Biochemist: The site on this bacterial thymidine kinase mixes exposed hydrophobic side chains with charges and loop backbone. How can a 74-residue minibinder cover the greasy parts while satisfying the polar ones?

The target: MQSGWRPQNGYIEVICGSMFSGKTEELIRRLRRAQIAKQKVVVFKPKIDNRFHKEKIVSHSKQEIQSIVIKDAEEILQHTVFAQVIGIDEAQFFDNNLIEIVQNLADSGKRVIIAGLDMDYKAVPFEPMPQLLAIAEDITKMHAICMRCGAPANYTYRMTSSKERVVVGAGEVYEARCRHCYESPDEKDEMKAKEKKNEQKAGNIDI

The starting binder: DDDEYEKIEQAREIFRQFRRRLRKFRRRYGRRFARARRRGYSEERIRVLAYNMILALLQIVYNYLWNLRELARQ

Predicted structure:
Amino acid sequence: MQSGWRPQNGYIEVICGSMFSGKTEELIRRLRRAQIAKQKVVVFKPKIDNRFHKEKIVSHSKQEIQSIVIKDAEEILQHTVFAQVIGIDEAQFFDNNLIEIVQNLADSGKRVIIAGLDMDYKAVPFEPMPQLLAIAEDITKMHAICMRCGAPANYTYRMTSSKERVVVGAGEVYEARCRHCYESPDEKDEMKAKEKKNEQKAGNIDI
Amino acid sequence: DDDEYEKIEQAREIFRQFRRRLRKFRRRYGRRFARARRRGYSEERIRVLAYNMILALLQIVYNYLWNLRELARQ
């Protein structure tokens, strides 16, 4: 951006990538720069409703910013009238109304910065992220470090056998993997079946 | 005086942006209310849509006033 003051334009920025790619840290970095520039910033996170739900104060690593925990994307509008910059973390957990809410905010001249997972643990696009990516003026795809080989990683690998789309956890449940080291849940199940079959054959031979 | 001329031009741009945003807002909510009418929304759902429309308008108005205030502080 060239020097000199300009009136605030509407603008949509998306920060996407796998778990452990640094999306939340990058979101906080941009929001703090807006605060330094004396802009009013409001940040939202989705309320994740499941049987493991706990009241957790969300702390973003060593850097943190106050956020509003909401259930429905429509709740965003009532908190944003006086804000110039809107942050949205974990956007993949919001309903599809988020797409229209983000467009309304940007069309009103606000800067909207969105962080979220572009794919789930099955490597399936995580709605509403594809639609948000399509309407954004700026996209930043973050890369993690593959836990197996150290290459740039774009996949969220679930180490447990749960089939639920959303399992709350961090390094004990998930790890980052590159394309080469990533294994889909279906591929995982196939490998287990083959190992079981080979063990039965080896046992029979050892008679 | 050069500074005053520049501020006048920037104020005009802020106002043009405001007008464009109002036009876009009118089209968006015109379509939403037309869709709501076609789908037979209840009175309660219409009131929620109207509330969200008012909130969306307030976003535009406040952004306009904010930009004017920031310009005055230059």

Structural biologist: It lays two helices across the site. All structures and binding changes here are computational predictions, not measurements. Mutations are always in the binder, and the residues they touch are the target's.

Biochemist: What about Arg32Lys with Asn67Asp?

Structural biologist: Arg32, in the first helix, pairs with Glu100. Asn67, in the second, touches Pro7 and hydrogen-bonds to the Gln8 backbone. The mutant is predicted to be neutral. Lysine preserves the salt bridge, while aspartate loses the backbone bond, perhaps offset by new bonds from the binder's Asn63.

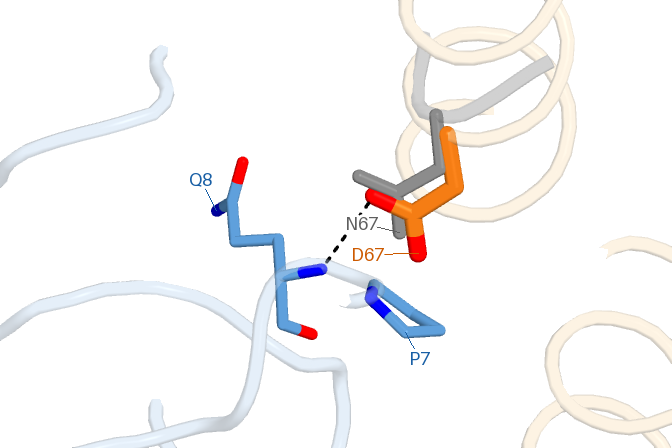
Asn67Asp near Pro7 and Gln8, with the old side chain gray, the new orange and target residues blue. Each close-up shows one of several predicted models, with close polar atoms joined by dashes; the description keeps to bonds found in a majority of the models.

Biochemist: And Arg32Met with Leu55His?

Structural biologist: Arg32 has that salt bridge, and Leu55, in the second helix, rests against Leu77 and Gln78. This pair is expected to hurt. Methionine loses Glu100, and histidine keeps both neighbors but is more polar. Either could be responsible.

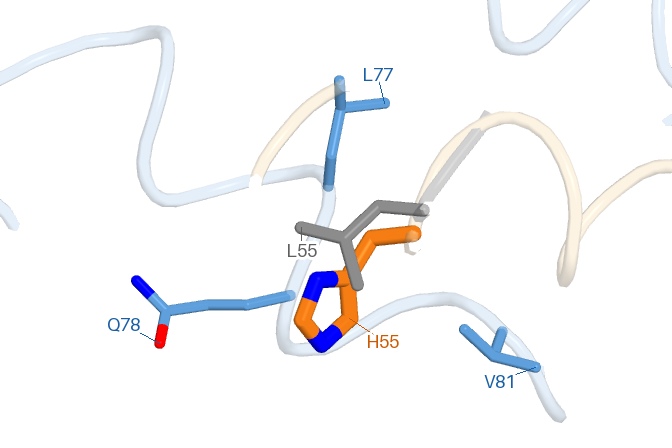
Leu55His with target Leu77, Gln78 and Val81.

Biochemist: Leu55Thr with Ile60Val?

Structural biologist: Leu55 covers Leu77 and Gln78, while Ile60 meets Ser108. The mutant is expected to be a weaker binder. Threonine retains only Leu77, and valine still reaches Ser108. Both are smaller, so probably bury less surface.

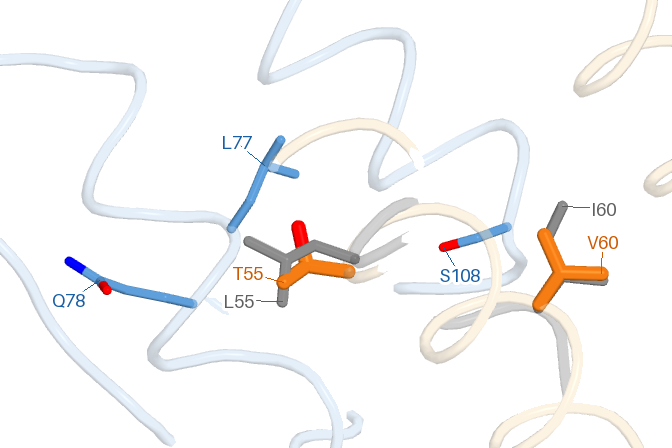
Leu55Thr and Ile60Val with target Leu77, Gln78 and Ser108.

Biochemist: What do Val48Arg and Ala56Ile do?

Structural biologist: Neither original residue, both in the second helix, touches the target consistently. The change is predicted to be beneficial and becomes the working design. Arg48 forms a salt bridge with Glu74, and Ile56 lies against Leu77 and Asn104. Longer side chains apparently reach unused surface, though their contributions can't be separated.

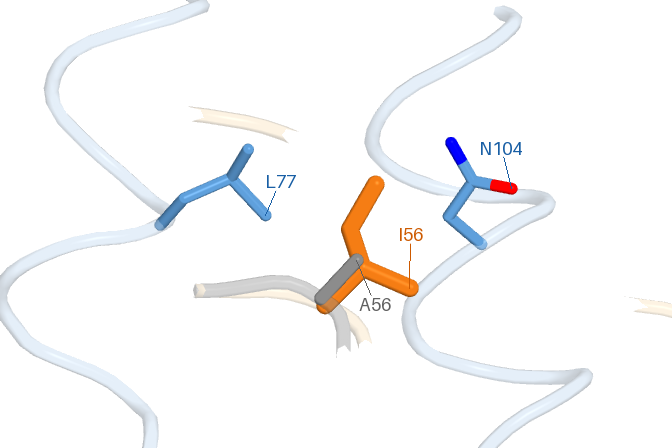
Ala56Ile with target Leu77 and Asn104.

Biochemist: Gln59Asp with Tyr62Ile?

Structural biologist: Gln59 hydrogen-bonds to Thr80, Lys110 and the backbones of Leu77 and Val81. Tyr62 covers Val81 and Phe82. By the model, this mutant is far less likely to bind. Asp59 gains a salt bridge with Lys110 but loses Leu77, and Ile62 keeps only Phe82. Burying a carboxylate may cost more than the bridge repays.

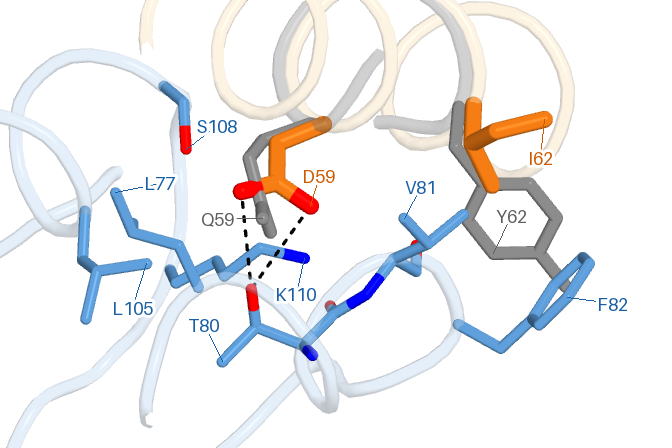
Gln59Asp and Tyr62Ile with target Leu77, Thr80, Val81, Phe82 and Lys110.

Biochemist: Asn63Gln with Leu71Ile?

Structural biologist: Asn63 sits against Ser108 and bonds to the Gly109 backbone, while Leu71 touches Trp5. Both together are predicted to be tolerated, without gain. Gln63 merely grazes the area and Ile71 keeps Trp5, suggesting that the backbone bond is dispensable.

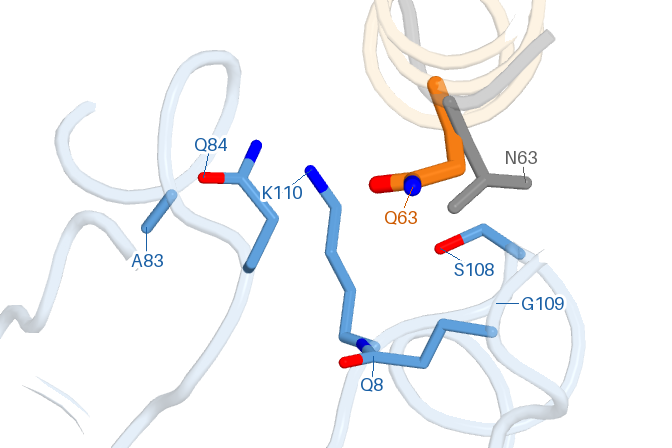
Asn63Gln with target Gln84, Ser108, Gly109 and Lys110.

Biochemist: Suppose we have Arg21Met and Leu55Asp.

Structural biologist: Arg21, in the first helix, bonds to the Asp107 backbone and touches Ser108. Leu55 still covers Leu77 and Gln78. The prediction is deleterious. Methionine stays in contact but loses the bond, and the binder's Gln59 loses bonds too. Aspartate drops Gln78 and puts charge beside Leu77, a likely mismatch.

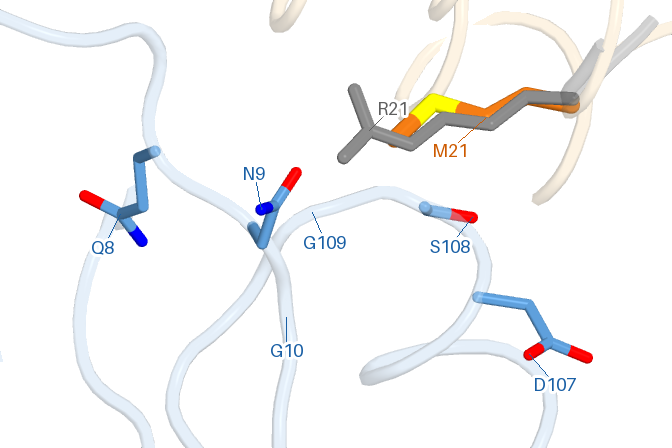
Arg21Met with target Asp107, Ser108 and Gly109.

Biochemist: Glu6Thr with Asn67Trp?

Structural biologist: Glu6 only brushes Met1 and Ser3, while Asn67 bonds to the Gln8 backbone. Little change in binding is expected. Thr6 makes no lasting contact, and Trp67 lies against Pro7 and Gln8, possibly trading a hydrogen bond for buried surface.

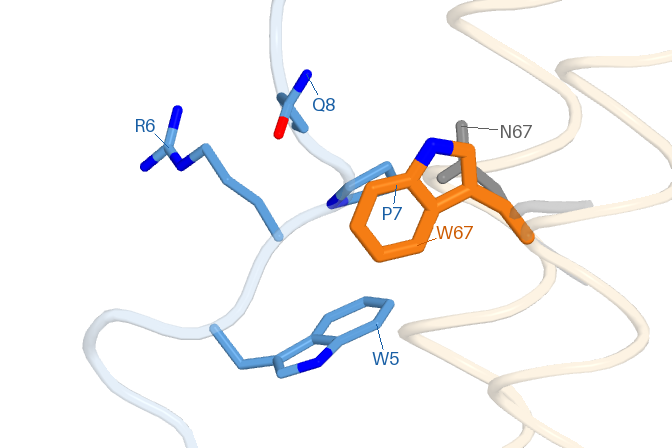
Asn67Trp with target Trp5, Arg6, Pro7 and Gln8.

Biochemist: Lys24Arg with Tyr51Ile?

Structural biologist: Lys24 forms a salt bridge with Asp107, and Tyr51 skims Gln78. These are predicted to be neutral. Arginine keeps the bridge and Ile51 has no stable partner, so either cation seems to serve Asp107.

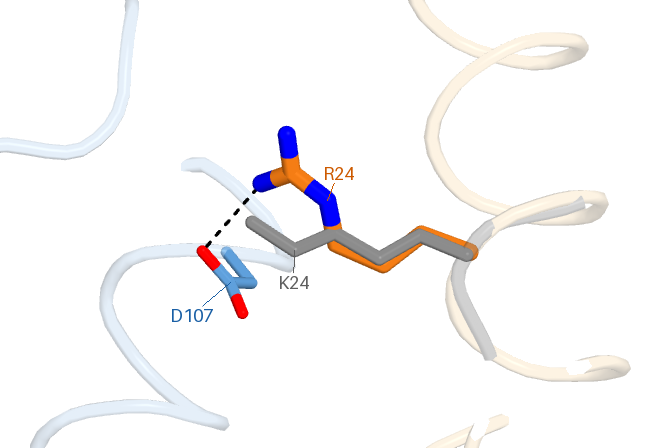
Lys24Arg with target Asp107.

Biochemist: How about Gln10Phe and Gln59Ser?

Structural biologist: Gln10, early in the first helix, touches Trp5 and bonds to its backbone. Gln59 holds its network around Thr80. The mutant is expected to be a stronger binder and is now the working design. Phe10 spreads across Met1, Trp5, Arg6 and Pro7, while Ser59 makes only glancing contact. The ring's coverage may outweigh the lost hydrogen bonds, but neither mutation appears alone.

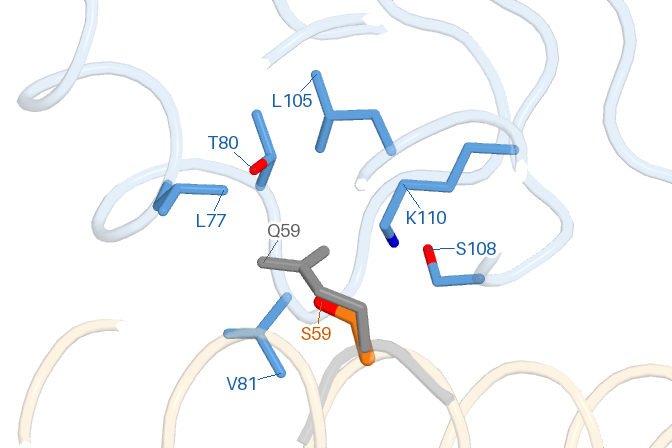
Gln59Ser with target Leu77, Thr80, Val81 and Lys110.

Biochemist: Then Phe10Ile with Ser59Asn?

Structural biologist: Phe10 spans that N-terminal stretch, and Ser59 hovers near Thr80. This is expected neither to help nor to hurt. Ile10 keeps only Trp5, while Asn59 regains a bond to Thr80 and contact with Val81 and Lys110. Loss and gain may cancel.

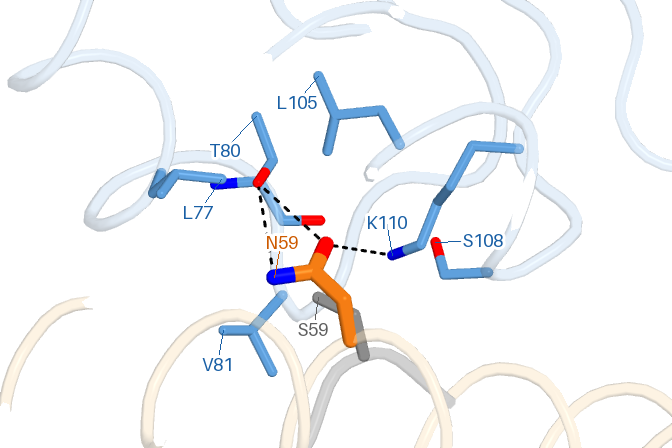
Ser59Asn with target Thr80, Val81 and Lys110.

Biochemist: Asp3Phe with Ser59Trp?

Structural biologist: Asp3 grazes Met1, and Ser59 lies loosely by Thr80, Val81, Ser108 and Lys110. The pair is predicted to be severely damaging. No reliable bound arrangement emerges, so there are no contacts to interpret. My guess is that tryptophan is too bulky for this central position.

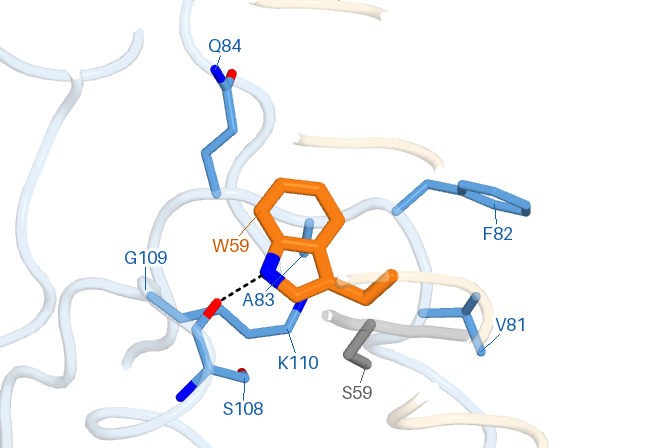
Ser59Trp with target Val81, Phe82, Ser108 and Lys110.

Biochemist: Asp3Tyr with Asn63His?

Structural biologist: Asp3 is close to Met1, and Asn63 bonds to the Gly109 backbone. By the model, binding is about as likely as before. Tyr3 settles against Met1, and His63 bonds to the Gln8 backbone instead. An aromatic evidently fits at position 3, which adds to the suspicion of Trp59.

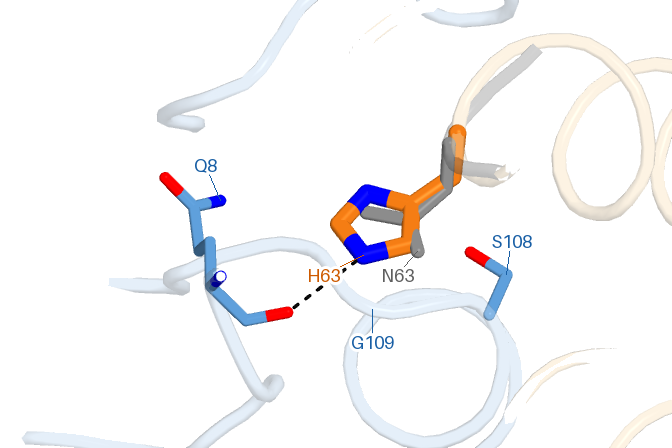
Asn63His with target Gln8, Ser108 and Gly109.

Biochemist: Arg21Tyr with Trp66Tyr?

Structural biologist: Arg21 contacts Asp107 and Ser108, while Trp66, in the second helix, touches Gln8 and Gln84. The combination is predicted to be advantageous, and the working design takes both. Tyr21 covers Asp107 through Gly109 and bonds to the Gly10 backbone, while Tyr66 keeps Gln84. The binder's Glu13 also gains Arg6, and its Tyr29 gains Glu100. A ring with a hydroxyl may suit position 21 by both covering surface and reaching backbone, though the credit stays with the pair.

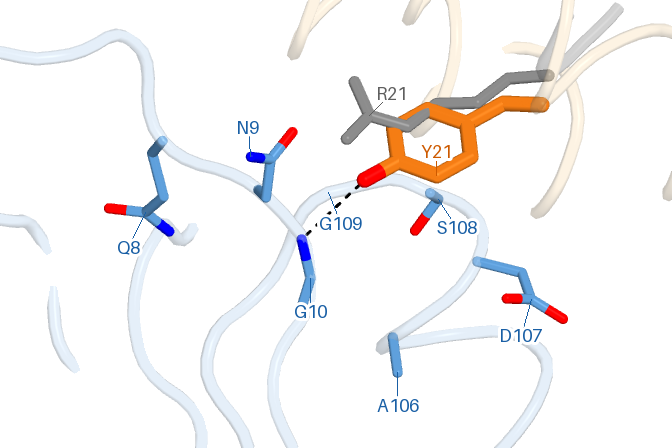
Arg21Tyr with target Gly10, Asp107, Ser108 and Gly109.

Biochemist: Glu4Ala with Tyr29Phe?

Structural biologist: Glu4 has no regular partner, whereas Tyr29 hydrogen-bonds to Glu100 and Asn104. The predicted effect is neutral. Neither replacement holds a contact, so those bonds probably add little, perhaps because water competes for them.

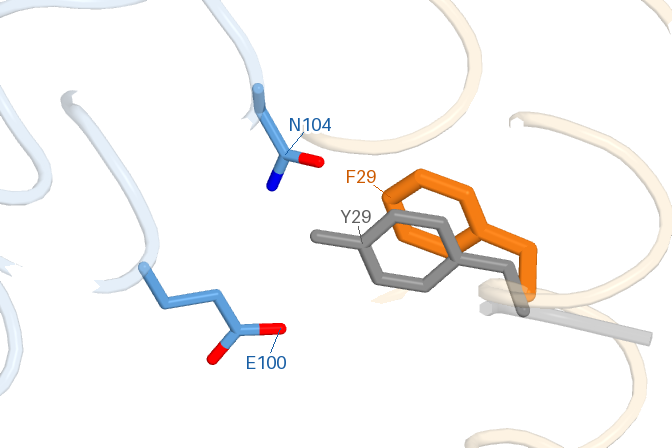
Tyr29Phe with target Glu100 and Asn104.

Biochemist: Gln17Met with Tyr62Asp?

Structural biologist: Gln17 bonds to Asn9 and the Gln8 backbone, and Tyr62 leans on Phe82. The mutant is predicted to be tolerated, with no advantage. Met17 touches Asn9 without bonding. Asp62 meets Val81 and Phe82 and pairs with Lys110, which may compensate. Position 62 apparently needs no ring.

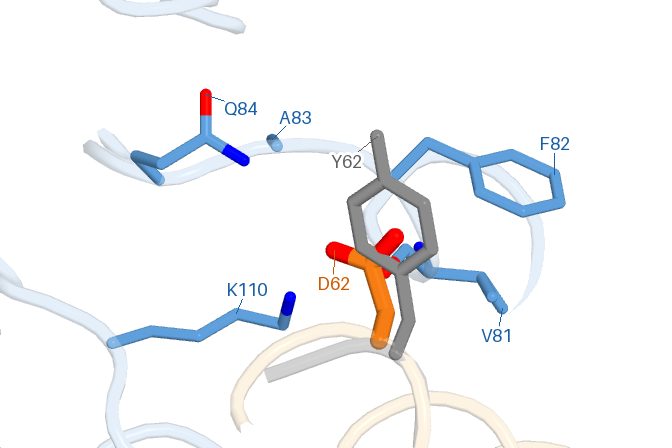
Tyr62Asp with target Val81, Phe82 and Lys110.

Biochemist: Phe10Leu with Leu55Met?

Structural biologist: Phe10 covers Met1 and Trp5 through Pro7, and Leu55 touches Leu77 and Gln78. An equally strong binder, roughly, is expected. Leu10 retains Met1 and Trp5, and Met55 retains Leu77. Since methionine also gives up Gln78, hydrophobic cover of Leu77 is probably what matters at 55.

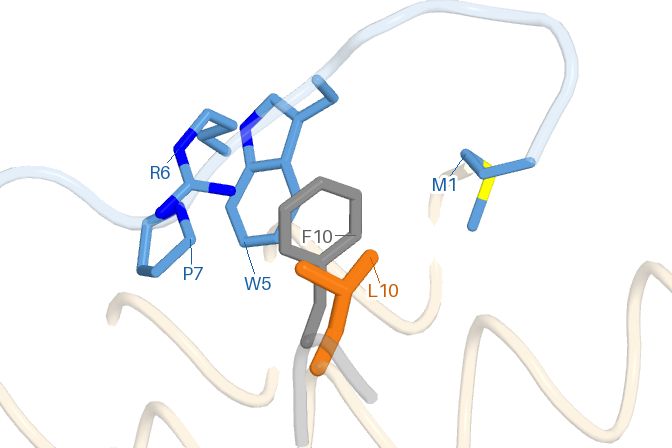
Phe10Leu with target Met1, Trp5, Arg6 and Pro7.

Biochemist: Which design comes out best?

Structural biologist: The one carrying Gln10Phe, Arg21Tyr, Val48Arg, Ala56Ile, Gln59Ser and Trp66Tyr. It is expected to be a far stronger binder than the start, and its interface is predicted with confidence.

Its sequence: DDDEYEKIEFAREIFRQFRRYLRKFRRRYGRRFARARRRGYSEERIRRLAYNMILILLSIVYNYLYNLRELARQ

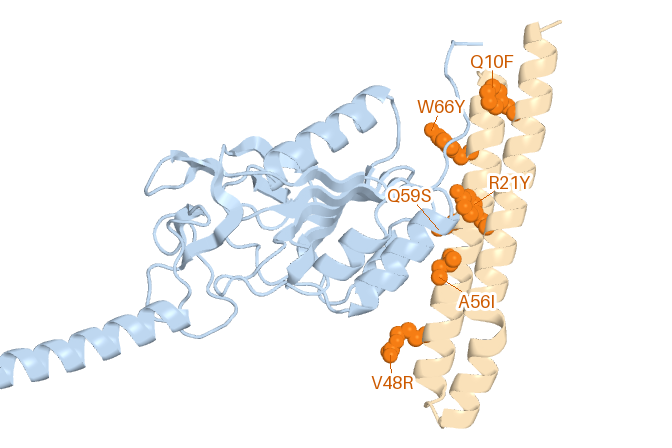
The final complex, target pale blue and binder pale orange, with side chains that differ from the start as orange spheres.

Biochemist: So what does this target want?

Structural biologist: The predictions favor hydrophobic cover in two places: phenylalanine, or perhaps leucine or isoleucine, at binder position 10 against the target's Trp5, and leucine or methionine at 55 with isoleucine at 56 against its Leu77. They favor tyrosine at 21 over the target's Asp107 to Gly109, alongside tyrosine at 66. Cations at binder positions 24, 32 and 48 match the target's Asp107, Glu100 and Glu74. Position 59 suits a modest, uncharged polar side chain, while 62, 63 and 67 look permissive.

They disfavor polar or charged residues at 55, and aspartate or tryptophan at 59. Because every mutation comes paired with another, each preference remains an inference.